Variants of a nanobody against a bacterial Roadblock/LAMTOR2 domain-containing protein

Target, the Roadblock/LAMTOR2 domain-containing protein: MITDKKGEAAVSDIEQWANRITTSVDAQMAASVYYDEDSSTYVLRLAKGNRVLLFRLSEAQVQTREREEECEKTLRGKIKGLSS

Starting nanobody (VHH): QVQLQESGGGLVQAGGSLRLSCTTSGFTGQIGTVSWFRQAPGEEREFVGAISLFDGNTYYADSVKGRFTISRDNAKNTFYLQMNSLKTEDTAVYYCAALPFVLIDHSLEGHYDYWGQGTQVTVSS

Modelled complex:
């Protein structure tokens, strides 16, 4: 699993996970993460130059060990979309 | 094929209101940003405002802030520019532009890939 933490406390873990994958694919791309309390989701922000892709992962997605591969597949798809 | 079409332009007296529409088609993914620009004769194209479709936040040039409002319809394929308290200085061709990405700087016209053909707005005194 990406993190065993909840809410804001998990942001650093998710951001480190996202940046490891993102920079391994495109060194000019950066990931940042924040917690959206209203929706109880993490917003992942991928940036390359002036362009940004944003998408969400739920608390359940990041806290469930069996769903880490699903989360990585989602992230890699977004990286590919922004890199083109 | 991505297409944008503006409509709703026309002649209006100063102090009046007008609503422009931007109809989108051909996006295979989600639209990330829609913006409005305008160009008066002999001037460079200038930023009017933008809407980020991720969170619905809107952004406006200082010259139109408080007078212009960007919104979208429930079907999410048409975007509006509501222009209130119009001034003669608002006379221009108005363009909508779009991208599947959110932009850090929405005002940079060269960073938009898709543009409409424009609609004329003329504000008489």

The site lay on the target strands carrying V43 and R51 through R56, together with the loop residue N50 and the helix residue L82. In the starting design, the binder's CDR3 made backbone hydrogen bonds to target N50 and V52, while CDR2 rested against target V43 and L54. Residues are numbered sequentially along each chain, without an antibody numbering scheme. All structures and binding changes were computed, and none was measured.

The first mutant combined H111D and D113W in CDR3. Binder H111 had hydrogen-bonded to target N50 and lain against it, and D113 had formed a salt bridge with target R51. After both changes, the binder was predicted to bind more tightly. D111 kept the hydrogen bond, while W113 only grazed R51. The salt bridge from position 113 therefore seemed dispensable, although the contacts did not explain the gain and neither change could be credited alone. Both were carried forward.

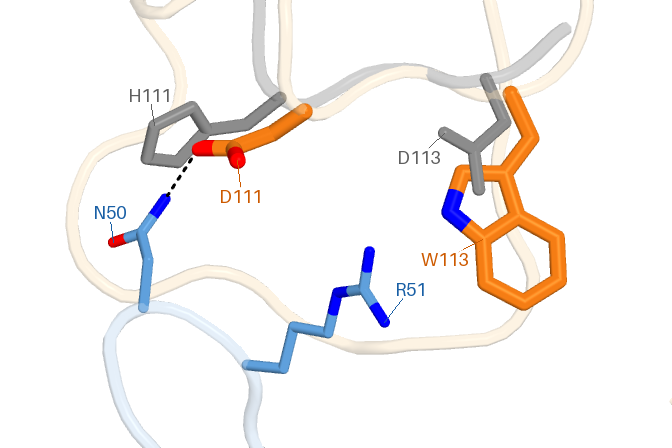
H111D and D113W beside target N50 and R51, with old side chains in gray, new ones in orange and target residues in blue. Here and below, any dashes link polar atoms that lie close in one sampled model; the text counts only contacts that most of the models share.

I104R and L108I came next, both in CDR3. Binder I104 had made backbone hydrogen bonds to target N50 and packed against N50 and V52, while L108 had only brushed N50. The computed verdict on the pair was a loss, and neither was kept. R104 retained the backbone bonds and added a hydrogen bond to the backbone of target G49, but it left V52 and sat close to target R45. I108 still brushed N50. Repulsion between the two arginines and the lost nonpolar contact were plausible causes.

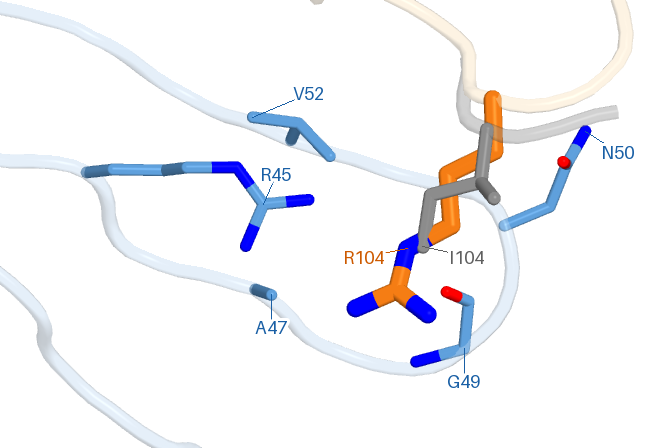
I104R with target R45, G49, N50 and V52.

In CDR2, F54W replaced a phenylalanine that had rested on target V43 and L54. With this change introduced, the model showed tighter binding. Binder W54 held both contacts and also reached target F55 and R56. The larger indole ring probably covered more of the strand surface while preserving the nonpolar fit. The change joined the best design so far.

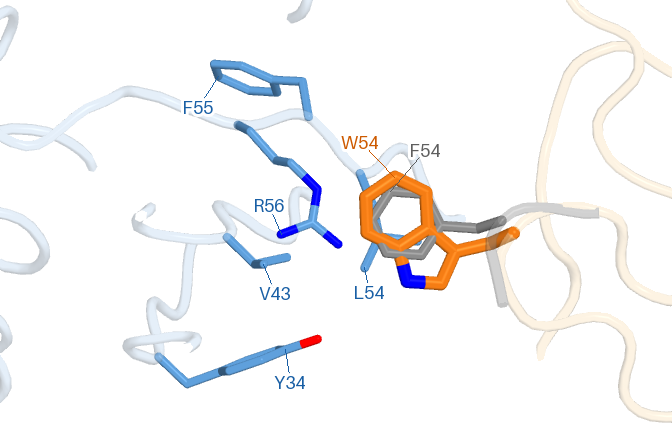
F54W with target Y34, V43, L54, F55 and R56.

D111L exchanged the binder aspartate that hydrogen-bonded to target N50 for a nonpolar residue of similar size. The binder bearing it was predicted to engage the target far less tightly than the best design so far. No reliable bound arrangement emerged, so there were no new contacts to read. A leucine side chain cannot form hydrogen bonds, which likely made it a poor partner for this polar patch. D111 stayed.

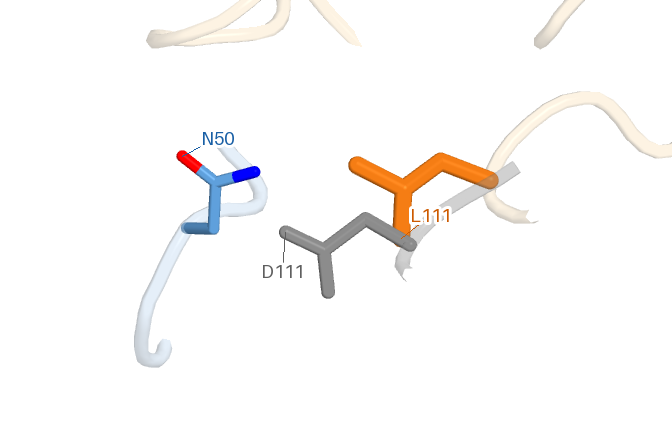
D111L beside target N50.

L99S altered a CDR3 residue that had no consistent contact with the target. After this change, the binder was expected to bind more tightly. S99 made no consistent contact either, but the rest of the loop shifted. Binder D111 gained a salt bridge with target R51, L108 settled against target N50, and W113 met target S84. Meanwhile, binder F101 lost a contact with target G81, and L103 came away from target N50 and R51. The benefit was probably indirect, arising from how CDR3 sat on the site. S99 was carried forward.

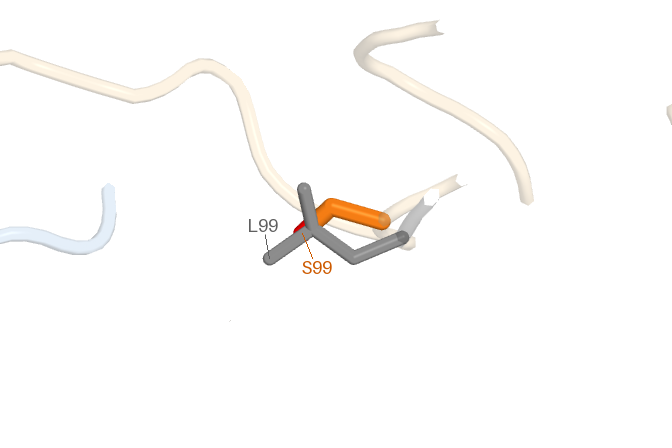
L99S, with no target residue near enough to be drawn.

F101R and L108R put two arginines into CDR3. Binder F101 had nestled among target R51, L53 and L82, and L108 had leaned on target N50. Scored together, they gave a large predicted loss and were dropped. The model could not place this mutant with confidence. A positive charge among two leucines and another arginine seemed unfavorable at position 101, but the effect of L108R could not be separated from it.

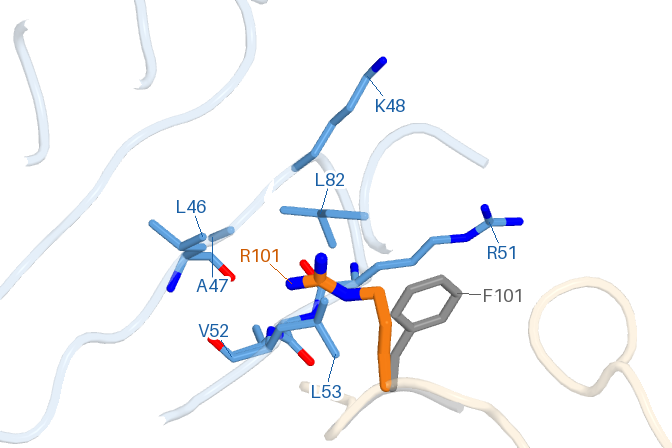
F101R laid onto the earlier design's pose, with target residues including R51, L53 and L82.

F101E placed an acid where the binder's ring had met target R51, L53 and L82. When it was introduced, modelled binding became much looser, and the bound position was uncertain. Glutamate could in principle have paired with R51, but any such attraction apparently did not make up for removing an aromatic ring from two leucines. F101 was retained.

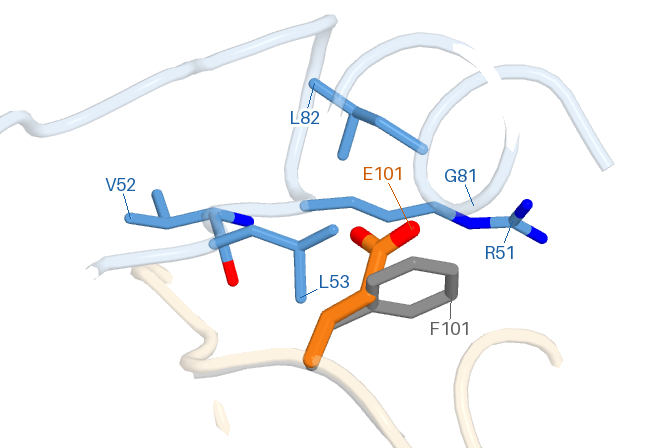
F101E laid onto the earlier design's pose, with target R51, L53, G81 and L82.

V102S changed a CDR3 valine that shared a backbone hydrogen bond with target V52 and packed against target V52 and L54. This mutant was computed to hold the target far less tightly than the best design so far, and it was set aside. S102 kept the bond and the V52 contact but no longer reached L54, and binder D111 stopped packing against target N50. The backbone pairing thus appeared to need the support of a nonpolar side chain against L54.

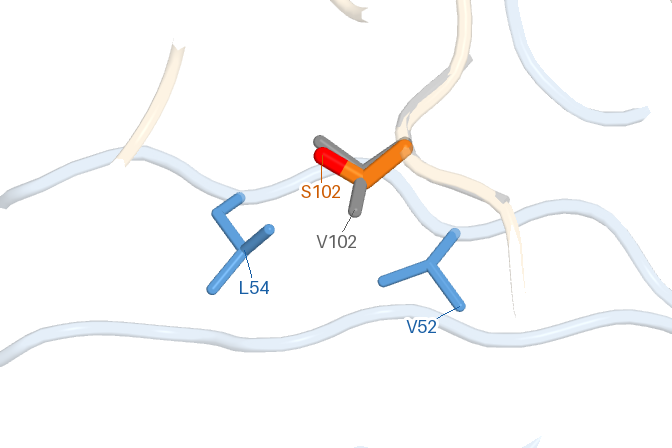
V102S with target V52 and L54.

I104Q was then paired with D111L. Binder I104 had bonded to target N50 through its backbone and touched N50 and V52. D111 had lain against N50, hydrogen-bonded to it and formed a salt bridge with target R51. After the two changes, predicted binding was far weaker, with no dependable structure of the complex. D111L had already been very costly alone, so the result said little about glutamine at position 104. Neither change was adopted.

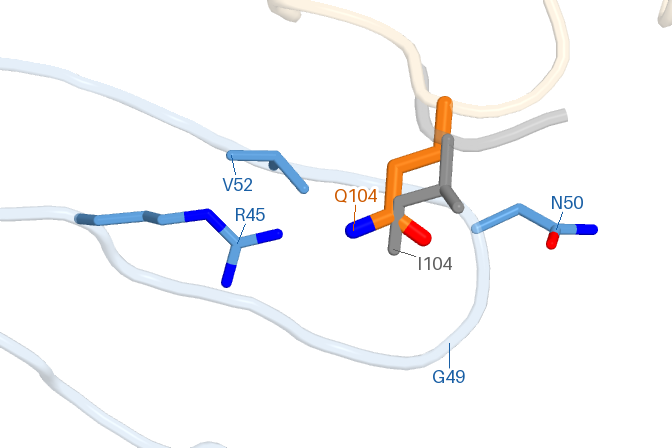
I104Q with target R45, G49, N50 and V52.

D111Y put an aromatic side chain in place of the binder aspartate that engaged target N50 and R51. The model's verdict was a large loss, and it found no convincing placement for the binder. Tyrosine can form hydrogen bonds, but it is bulky and uncharged. Taken with the leucine result, this suggested that a compact acid suited the spot, and D111 remained.

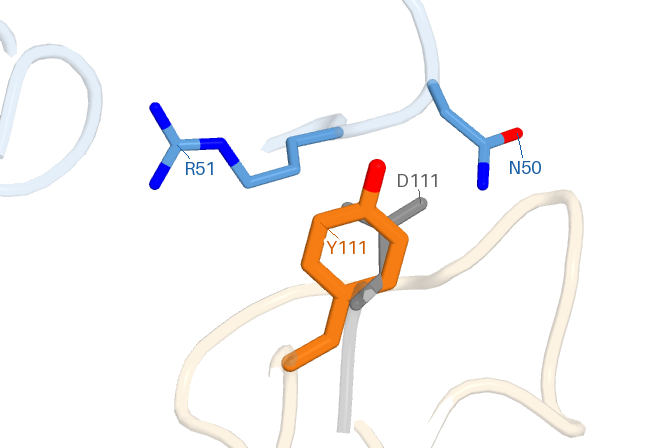
D111Y with target N50 and R51.

In CDR1, G32N added a side chain where glycine had made no lasting contact with the target. Introducing it led to tighter predicted binding. Binder N32 just brushed target L53, and binder W54 lost its contact with target F55. These small differences did not account for the gain, although asparagine may have steadied the loop, since it allows less backbone freedom than glycine. This mutant became the best design so far.

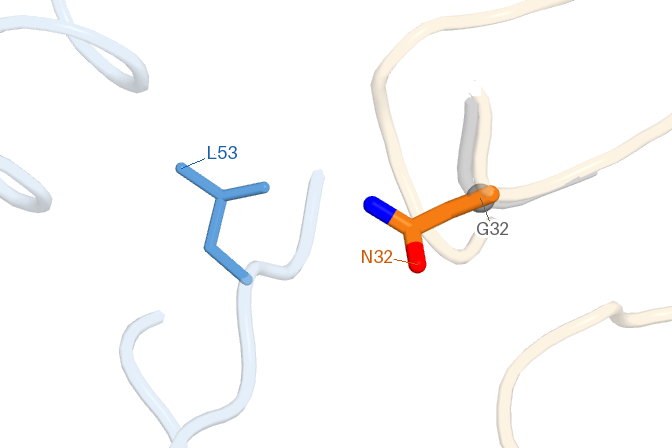
G32N beside target L53.

F101D substituted a short acid for the binder ring lying against target R51, L53 and L82. The binder carrying it was expected to engage the target much more weakly than the best design so far, and its placement was unreliable. As with glutamate, the likely cost was losing nonpolar surface and putting a charge next to the target leucines. The phenylalanine was kept.

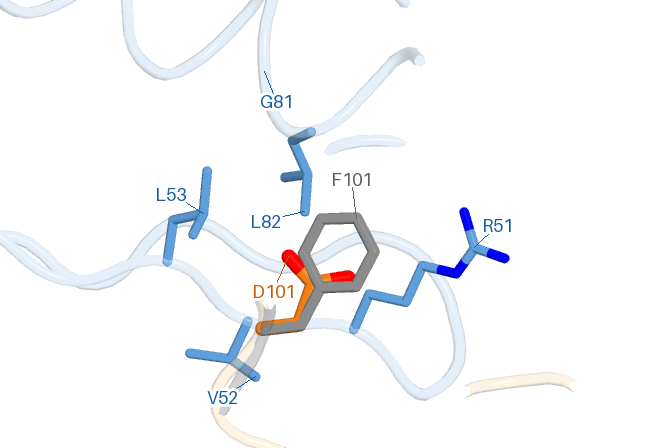
F101D laid onto the earlier design's pose, with target R51, L53, G81 and L82.

L108I was tried alone, replacing the binder leucine that rested on target N50. After the change, the binder was predicted to bind about as before, and L108 was left in place. I108 only skimmed N50, so close packing there seemed to matter little. This also pointed to I104R as the likelier source of the loss in the earlier pair, though the surrounding design had since changed.

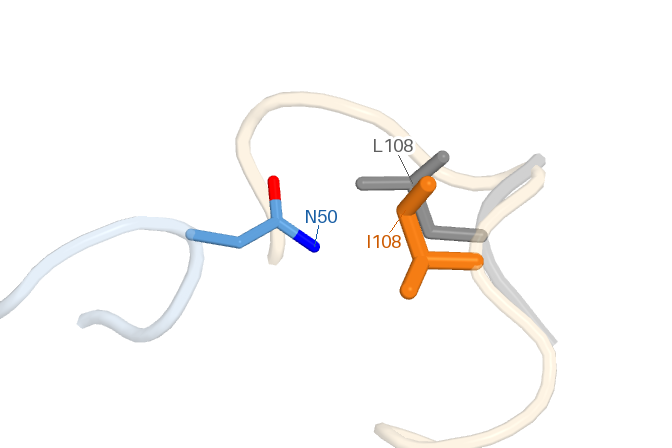
L108I beside target N50.

D105Y changed a CDR3 aspartate whose contact had been a backbone hydrogen bond to target N50. Once scored, it came out as a large predicted loss and was discarded. There was no trustworthy complex to inspect. A backbone bond does not call for any one side chain, so the earlier contact did not explain the result. Aspartate may have helped to shape the loop, or tyrosine may have been too bulky.

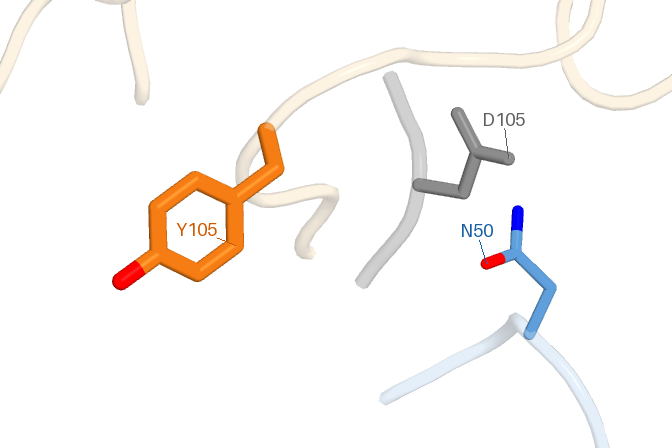
D105Y laid onto the earlier design's pose, beside target N50.

N32L put a nonpolar side chain where the binder's asparagine had lightly touched target L53. With leucine introduced, the calculation showed looser binding. L32 grazed target V52, L53 and L54 without packing firmly on any of them. Being near more nonpolar residues apparently did not replace whatever asparagine offered CDR1, and N32 stayed.

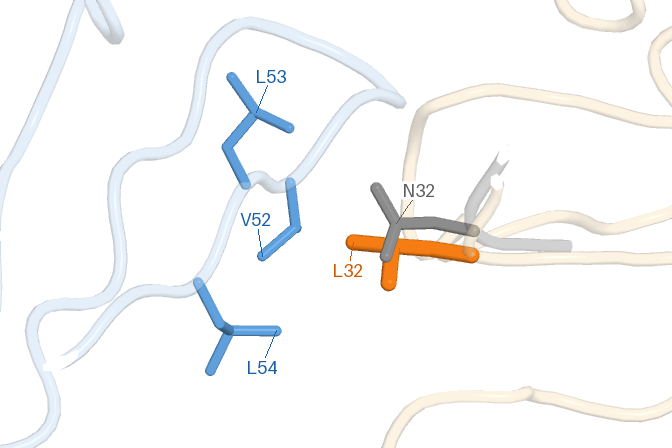
N32L with target V52, L53 and L54.

N32Y replaced the same asparagine, at the edge of target L53, with an aromatic ring. The binder bearing it was modelled as engaging the target less tightly than the best design so far. Y32 found no consistent contact. Since glycine, leucine and tyrosine all ranked below asparagine, a small polar side chain seemed to suit this position, for reasons the contacts left open. N32 was again retained.

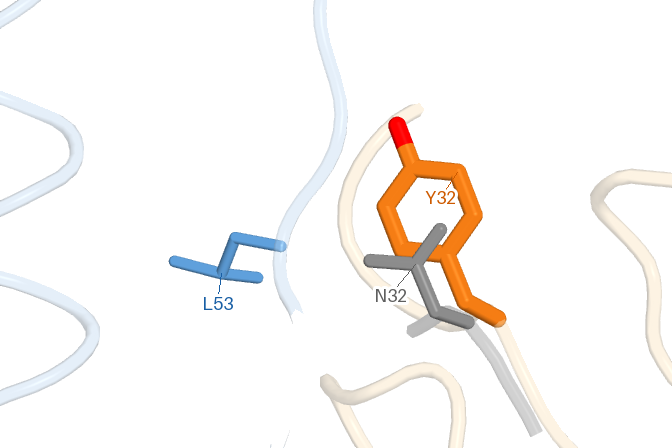
N32Y beside target L53.

W54F restored the starting residue in CDR2, where tryptophan had covered target V43, L54 and R56. After this change, the binder was expected to bind more loosely. Binder F54 held target V43 and L54 but fell short of R56. This agreed with the earlier comparison of the two rings and suggested that the reach to R56 contributed to the advantage of W54, which was kept.

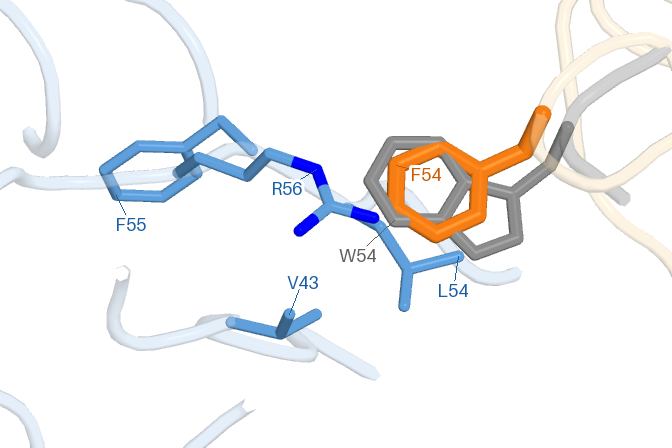
W54F with target V43, L54, F55 and R56.

D105G removed the side chain from the binder residue that made a backbone hydrogen bond to target N50. The computed verdict was a large loss, with no well-defined bound position. Bulk alone could not explain why both glycine and tyrosine fared badly. More likely, aspartate helped to hold this stretch of CDR3 in a shape that fitted N50. D105 remained.

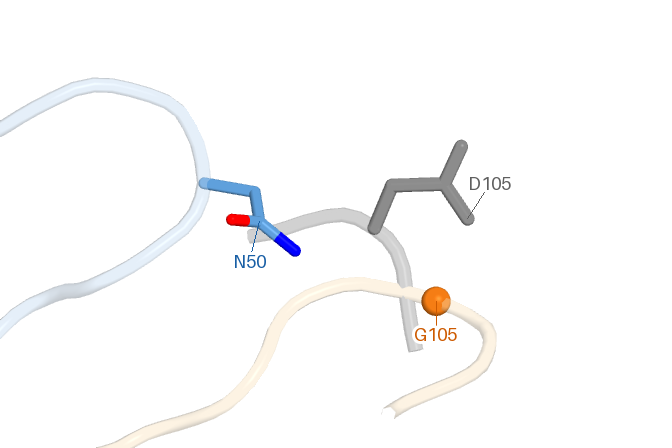
D105G beside target N50.

V102W enlarged the binder valine that paired with the backbone of target V52 and lay against V52 and L54. Introducing it gave much looser predicted binding, and it was not adopted. Like serine, W102 preserved the backbone bond and the V52 contact but lost target L54. Nonpolar character alone therefore seemed insufficient, and valine probably had the size and shape to meet both target side chains.

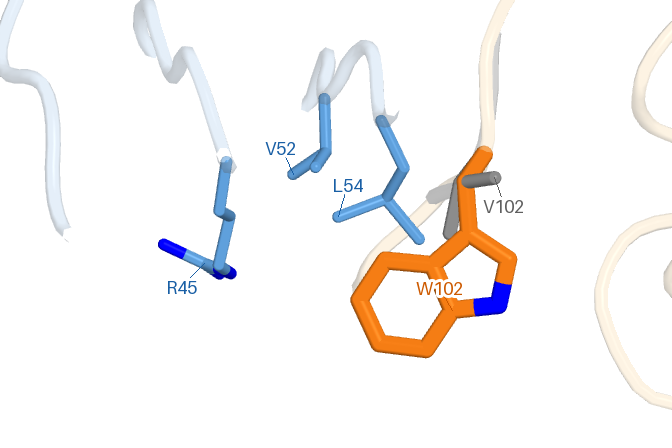
V102W with target R45, V52 and L54.

The best design overall carried G32N, F54W, L99S, H111D and D113W. It was predicted to bind far more tightly than the starting design, and its interface was modelled with confidence.

Final nanobody: QVQLQESGGGLVQAGGSLRLSCTTSGFTGQINTVSWFRQAPGEEREFVGAISLWDGNTYYADSVKGRFTISRDNAKNTFYLQMNSLKTEDTAVYYCAASPFVLIDHSLEGDYWYWGQGTQVTVSS

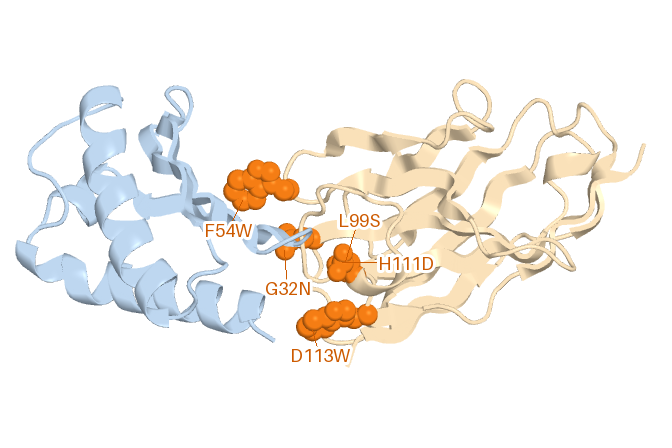
The whole final complex, with the target in pale blue, the binder in pale orange and the side chains that differ from the start as orange spheres.

The predictions favored a binder whose CDR3 made backbone hydrogen bonds to target V52 and N50 through positions 102, 104 and 105, with well-fitted nonpolar side chains alongside. These were an aromatic F101 against target R51, L53 and L82, a compact V102 against target V52 and L54, and probably I104 against target N50 and V52, although that position was only changed in pairs. In CDR2, tryptophan at 54 was preferred to phenylalanine and spanned target V43, L54 and R56. At the polar end of the site, the model favored aspartate at binder position 111, facing target N50 and R51, and aspartate at 105, possibly for loop shape. The small polar binder residues S99 and N32 helped with little or no direct contact. Position 108 accepted leucine or isoleucine, and the separate worth of W113 was not established.

The predictions argued against charge at binder position 101, a polar or very large residue at 102, glycine or tyrosine at 105, and leucine or tyrosine at either 111 or 32. With less certainty, they also argued against a positive charge at binder position 104, close to target R45.